The target was an unannotated protein from an Actinomycetes bacterium, possibly a single domain of it.

Target sequence: MSIYDNVLASLRLTGVKASVAVKDEIVESCLRKAGLWLEVRDRLRQPGGGLSGGQQQRLCIARALAIRPRVLLMDEPCSALDPTSTRRIEETVMELASEVTIVIVTHNMQQAARVSNRCAFFLAEQGTPGVIVEHGPTAAMFGSPQDPRTNDYVMGRFG

Starting minibinder: QWMFAVVLVDPPSYFADAEEFEEFLRRAQEEFERRRRRRRRGRDDDDDDDKDKSEFLLGMAAFFRSRVDNVAVLTIRSDDRRRRRRRRRRRR

Co-folded model of the target and the binder:
Amino acid sequence: MSIYDNVLASLRLTGVKASVAVKDEIVESCLRKAGLWLEVRDRLRQPGGGLSGGQQQRLCIARALAIRPRVLLMDEPCSALDPTSTRRIEETVMELASEVTIVIVTHNMQQAARVSNRCAFFLAEQGTPGVIVEHGPTAAMFGSPQDPRTNDYVMGRFG
Amino acid sequence: QWMFAVVLVDPPSYFADAEEFEEFLRRAQEEFERRRRRRRRGRDDDDDDDKDKSEFLLGMAAFFRSRVDNVAVLTIRSDDRRRRRRRRRRRR
């Protein structure tokens, strides 16, 4: 599947039809918002499988943006990426947040501290319901946590 | 045993206030619990141990979909574990 078709895949599933001109605009816009346009603009008809892991991640973000979501949920978006690619995804997320509400589930506390405005810490044990240990503005959660379990996690002692 | 963060990258104006964010968290937790109880009743052998973590994300998605029109979910790390079901092309 080409890079072009990858971006449009989510929109196609909604049944929406669009002209070639409109599809071209959607693809460029979504790839720009995902921070990938300049890297792939000369190879849109080539398969997406040749992209790096970080580029494939941003392609997935671009595909999600094609349906113009009000909310974008991400499960561990950088767990398989090297530090440089992780930073690029974080930059993309922070820029995109002005247009879309983004919710990230992650165990990477440094990433949470860098990118988020509010967070909630969950403790989940196998076989039992997860519980919200604490939630609030990110700066408060990392700087003056109220629950000892939050403090332990922020300091790297839990787990 | 897992501890993880649900983080919000959002301008304050999108949620009207902290009460709205707290309600989101509470309802997402309730949906997660409902999905977990249903799975236990239907199939005990259903490997629920490996699925508990992903059910939380699905619960949050269900909450948002009950309130807004377009919600996208990205589960990039799980592509390799897609059970090999293999829907080959296109669908990502």

All structures and binding effects described here come from computation rather than measurement.

## Trial 1: Val7→Tyr + Tyr14→Trp + Phe21→Tyr

With these mutations, predicted binding held about steady. In the binder's first strand, Tyr7 kept valine's backbone hydrogen bond to target Ile104 but traded packing against that residue for Thr106 and Met109. Binder Trp14 added contact with target Val71 and a hydrogen bond to Thr101, while binder Tyr21 reached target His135. The extra contacts brought no net benefit, so the starting design remained the running best.

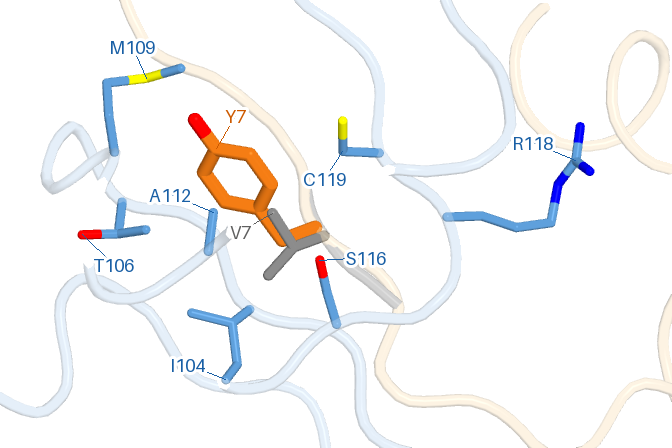
Val7→Tyr, with the old side chain gray, the new one orange, and target residues including Ile104, Met109 and Ala112 blue. In every panel, a dashed line is a polar contact in that particular model; the description keeps to bonds found in a majority of the models.

## Trial 2: Ala18→Phe + Leu57→Trp

Predicted binding suffered with this pair. Ala18, in the binder's first helix, had only grazed target Arg118, and Leu57, in its second, had lightly brushed target Leu73, Asp75 and Val105. The large rings may not have fitted, but the variant could not be placed reliably on the target, so the cause is uncertain. Neither was kept.

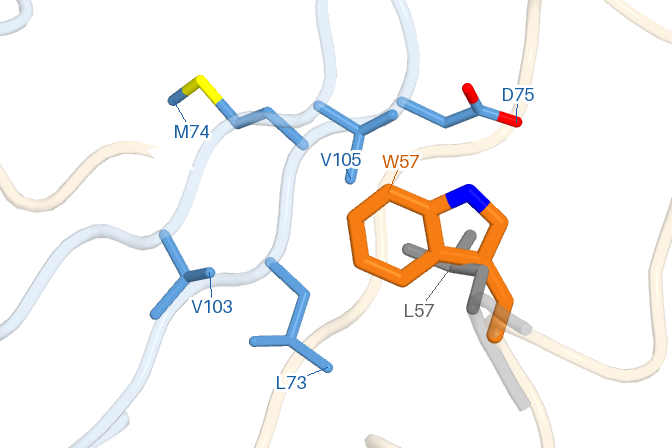
Leu57→Trp beside target Leu73, Asp75 and Val105.

## Trial 3: Leu8→Phe + Thr75→Ile

The computed verdict on this variant was unfavorable. Binder Leu8 had rested against target Arg118 and formed backbone hydrogen bonds with Asn117 and Arg118, while binder Thr75, in a loop, had hardly met target Asp75. Again no dependable bound structure emerged to explain the loss, and both mutations were dropped.

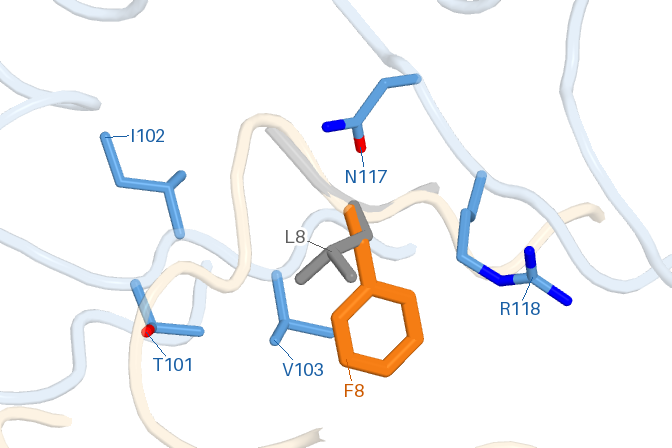
Leu8→Phe near target Val103, Asn117 and Arg118.

## Trial 4: Lys53→Gln + Leu74→Ile + Ile76→Ala

The model estimated that these mutations boosted binding. In the binder's second helix, Lys53 had lacked a steady partner, whereas Gln53 hydrogen-bonded to target Asp75 and Glu76 and touched Val105. In the binder's second strand, Ile74 kept leucine's contacts with target Cys60, Ile61 and Met74 and added Ala64 and Leu72, suggesting a better fit to this nonpolar patch.

Binder Ala76 gave up isoleucine's packing against target Gln57 and Cys60 but gained a backbone hydrogen bond with Asp75. Any of the three could have helped, and all entered the running best.

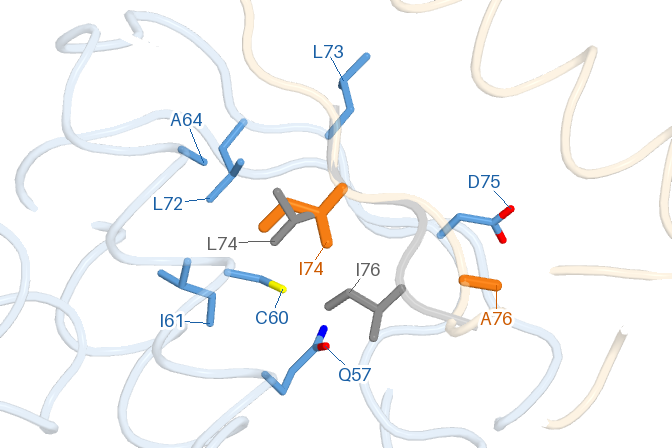
Leu74→Ile + Ile76→Ala among target Cys60, Ile61, Ala64, Leu72 and Asp75.

## Trial 5: Glu33→Gln + Leu57→Glu

This variant was predicted to bind less strongly than the running best. Binder Leu57 had by now settled against target Leu73, Asp75 and Val105. Glutamate lost the nonpolar contacts and put a negative charge beside Asp75, a likely source of repulsion. Binder Gln33 still touched target Pro129 but lost Glu33's hydrogen bond to the target's Gly130 backbone. The pair was discarded.

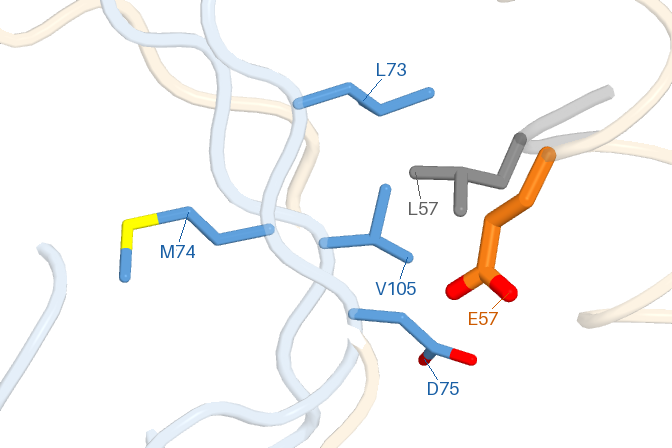
Leu57→Glu beside target Leu73, Asp75 and Val105.

## Trial 6: Phe32→Asn + Leu57→Ile

Together, these mutations weakened modelled binding. Phe32, in the binder's first helix, had leaned on target Phe122, and the smaller, polar asparagine found no lasting contact. Binder Ile57 still met target Asp75 and Val105 but no longer Leu73. Lost hydrophobic packing at either site could explain the result, and the running best stood.

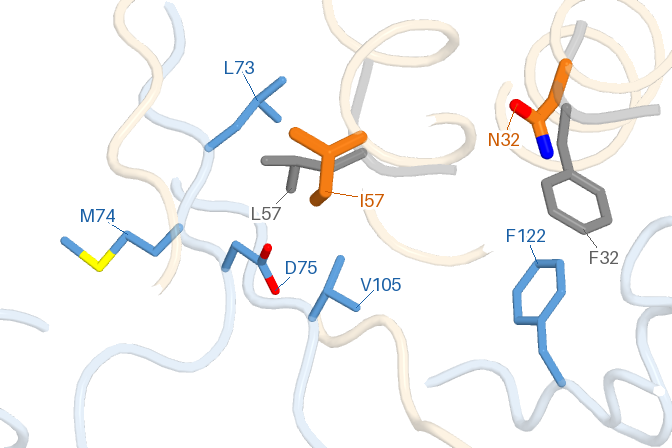
Phe32→Asn + Leu57→Ile with target Leu73, Val105 and Phe122.

## Trial 7: Pro12→Ala + Val68→Ala

With these two loop mutations, predicted binding improved. Binder position 12 had no stable target contact before or after, and Ala68 lost valine's contact with target Arg70. Nearby, binder Asp69 picked up Arg70 and binder Pro11 met target Ala97. The loops may have settled differently, though the contacts do not clearly explain the gain. Both alanines were carried forward.

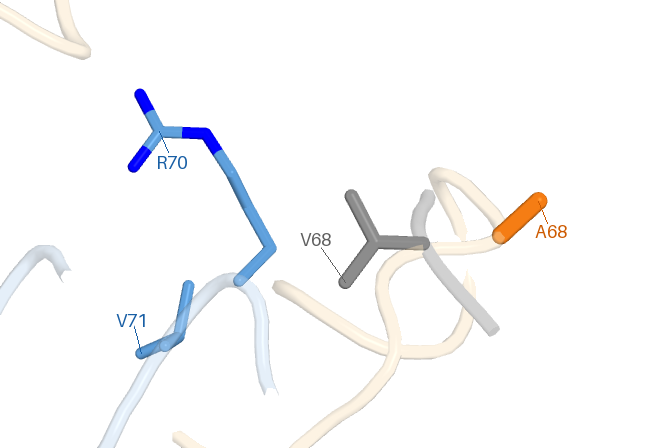
Val68→Ala near target Arg70 and Val71.

## Trial 8: Leu25→Ile + Ala72→Gln

Computed binding suffered here. In the binder's first helix, Ile25 kept target Ala120 and Ile132 but lost His135. Binder Gln72 preserved the second strand's backbone pairing and reached target Ile67, yet binder Ile74 lost target Cys60 and Leu72. A longer, polar side chain may have disturbed that nonpolar patch, although its effect cannot be separated from Ile25's. Neither was retained.

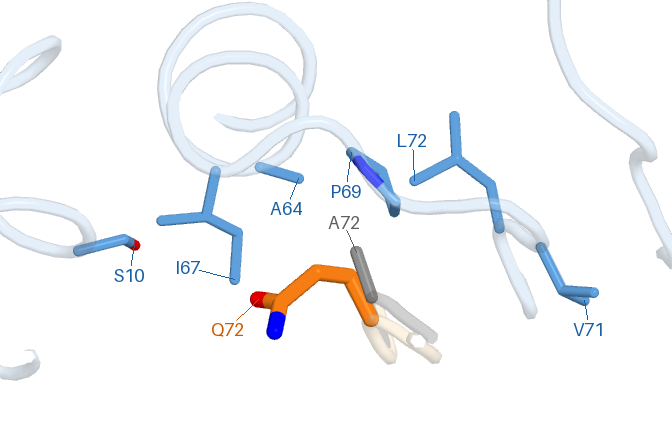
Ala72→Gln beside target Ala64, Ile67 and Pro69.

## Trial 9: Trp2→Ser + Val9→Leu

The prediction rated this pair beneficial. Binder Leu9 kept valine's contacts with target Val93, Ala97, Val115 and Ser116 and extended its packing to Met94 and Ile102, plausibly filling this mostly hydrophobic pocket better. Binder Ser2 lost tryptophan's contact with target His107 but preserved the backbone hydrogen bond to Ala124. The variant became the running best.

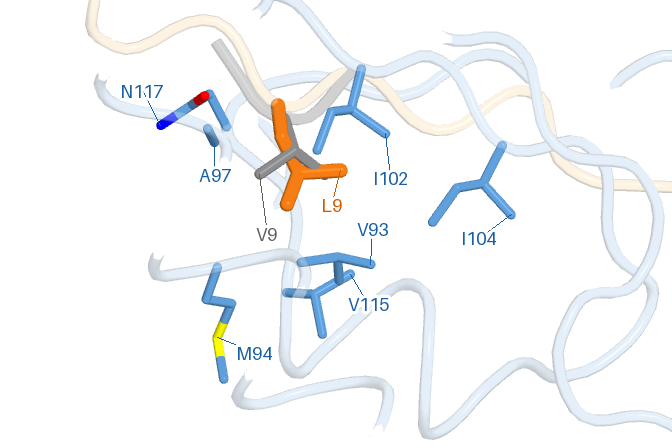
Val9→Leu among target Val93, Met94, Ala97, Ile102 and Val115.

## Trial 10: Val6→Ile + Ser54→Glu + Ile74→Val

By the model's estimate, these mutations left binding about the same. Binder Ile6 gained packing against target Ala120 and Phe122, while the shorter binder Val74 lost target Ala64, Leu72 and Met74. Binder Ser54 had only skimmed target Asp75, and glutamate there had no steady partner. Gains and losses may have cancelled, and the running best was unchanged.

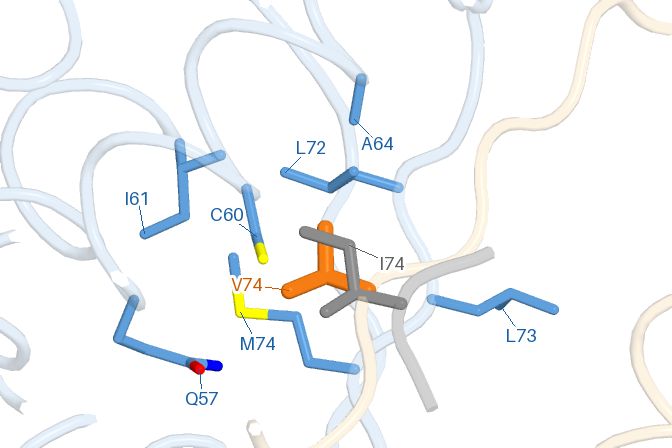
Ile74→Val with target Cys60, Ile61, Ala64, Leu72 and Met74.

## Trial 11: Leu9→Glu + Ala72→Ile

This variant was expected to bind far less strongly than the running best. Binder Glu9 lost leucine's pocket contacts and its backbone hydrogen bond to target Ile102, retaining only glancing contact with Ala97 and Asn117. Binder Ile72 kept its backbone pairing and added target Ile67 and Leu72, though binder Ile74 lost the latter. Burying a charge among nonpolar side chains is costly, making Glu9 the likelier cause, but it was not tested alone. Both were dropped.

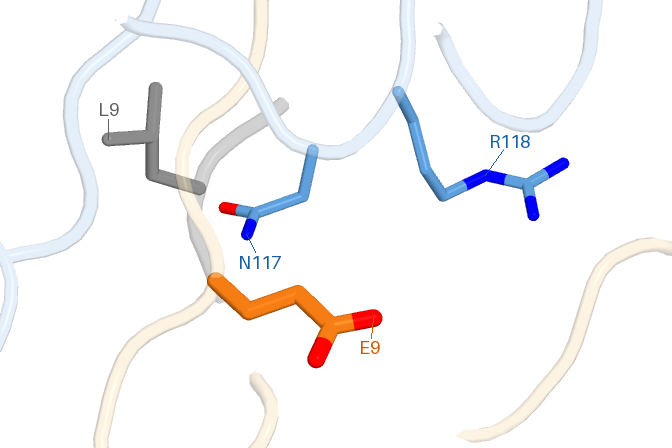
Leu9→Glu near target Asn117 and Arg118, with the old binder laid onto the new pose.

## Trial 12: Pro11→Met + Tyr14→Leu

These loop mutations weakened predicted binding. Binder Met11 touched target Ala97 as proline had, and binder Leu14 kept tyrosine's partners, target Arg70, Val71 and Thr101. Elsewhere, binder Phe64 lost target Val103. The contacts explain little, though proline's rigidity or tyrosine's broad ring may have mattered. The running best stood.

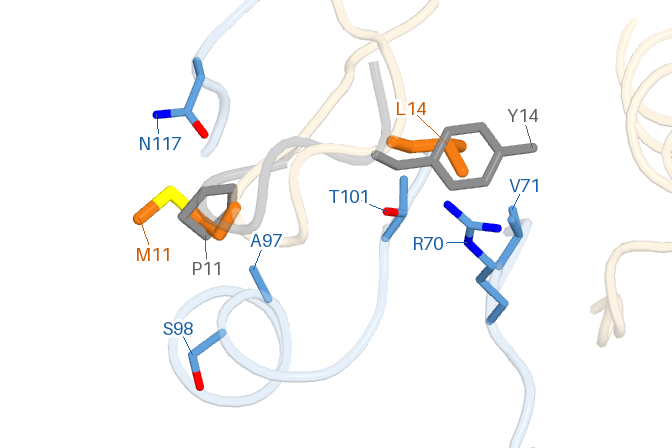
Pro11→Met + Tyr14→Leu near target Arg70, Val71, Ala97 and Thr101.

## Trial 13: Ser2→Gly + Glu22→Arg

With this pair, modelled binding stayed roughly level. Binder Gly2 maintained the backbone hydrogen bond to target Ala124, which requires no side chain. Binder position 22 touched target His135 as either glutamate or arginine, suggesting that its charge mattered little. Neither mutation was adopted.

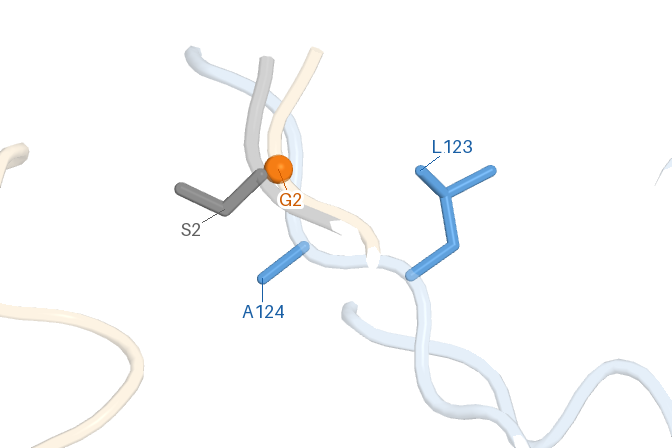
Ser2→Gly beside target Leu123 and Ala124.

## Trial 14: Pro11→Leu + Tyr14→Val

Predicted binding declined with these substitutions. Binder Leu11 still met target Ala97, but the smaller Val14 no longer reached target Val71. Neighboring binder Asp10 also lost its hydrogen bond and packing with target Thr101. As in trial 12, the original proline and tyrosine may have supported the loop's fit, and they stayed.

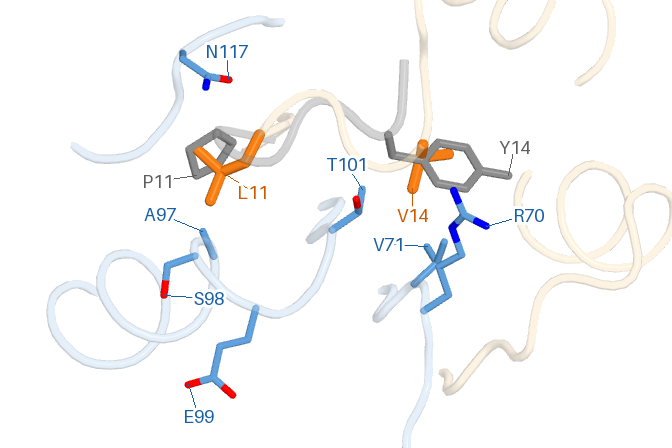
Pro11→Leu + Tyr14→Val near target Arg70, Val71, Ala97 and Thr101.

## Trial 15: Val7→Ala + Arg36→Tyr

The computed verdict on this pair was favorable. In the binder's first helix, Tyr36 kept arginine's hydrogen bond to the target's Thr128 backbone, lost the one to Glu125, and packed against Thr128 and Pro129. Aromatic rings often sit well against proline, which may have helped.

Binder Ala7 retained its backbone bond to target Ile104 and contact with Ala112, but shed packing against Ile104 and Ser116. Meanwhile, binder Leu9 reached target Ile104, and binder Met3 gained target Met109 and Thr150. Neither mutation can be credited alone, and both were kept.

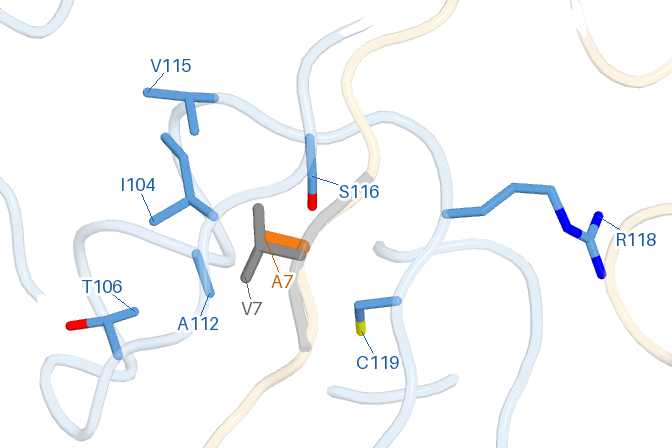
Val7→Ala among target Ile104, Ala112 and Ser116.

## The overall best and what the predictions favor

The trial 15 design was the overall best: QSMFAVALLDPASYFADAEEFEEFLRRAQEEFERRYRRRRRGRDDDDDDDKDQSEFLLGMAAFFRSRADNVAVITARSDDRRRRRRRRRRRR

It carried Trp2→Ser + Val7→Ala + Val9→Leu + Pro12→Ala + Arg36→Tyr + Lys53→Gln + Val68→Ala + Leu74→Ile + Ile76→Ala. Its predicted binding was far better than the starting design's, and its interface was modelled with confidence.

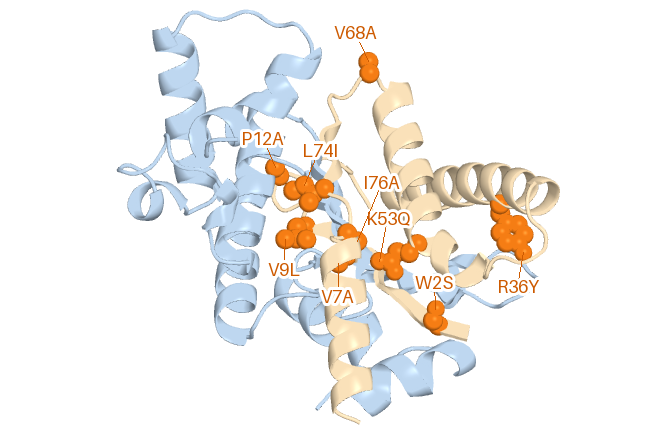
The final complex, with the target pale blue, the binder pale orange, and side chains that differ from the start as orange spheres.

The predictions favor a binder that pairs two strands with the target's backbone: binder residues 2–9 along target Ile102–Thr106 and Asn117–Ala124, and binder residues 70–76 along target Arg70–Asp75. Aliphatic side chains appear to anchor these strands, with leucine at binder position 9 in the target pocket around Val93, Met94 and Ile102, and isoleucine at 74 against target Cys60, Ile61 and Ala64. Small residues suffice at binder positions 2, 7, 12, 68, 72 and 76.

On the binder's helices, the favored combination places aromatic Phe32 against target Phe122, Tyr36 against target Pro129, and nonpolar Leu57 against target Leu73. Binder Gln53 offers a neutral hydrogen-bond donor to target Asp75 and Glu76.

Since mutations always came in groups, these individual preferences are inferences. The predictions argue most strongly against a negative charge at binder position 9. They also disfavored variants that put glutamate at binder position 57 beside target Asp75, removed the binder's Phe32 ring, replaced its Pro11 and Tyr14 together, combined Ile25 with Gln72, or introduced bulky aromatics at its positions 8, 18 and 57.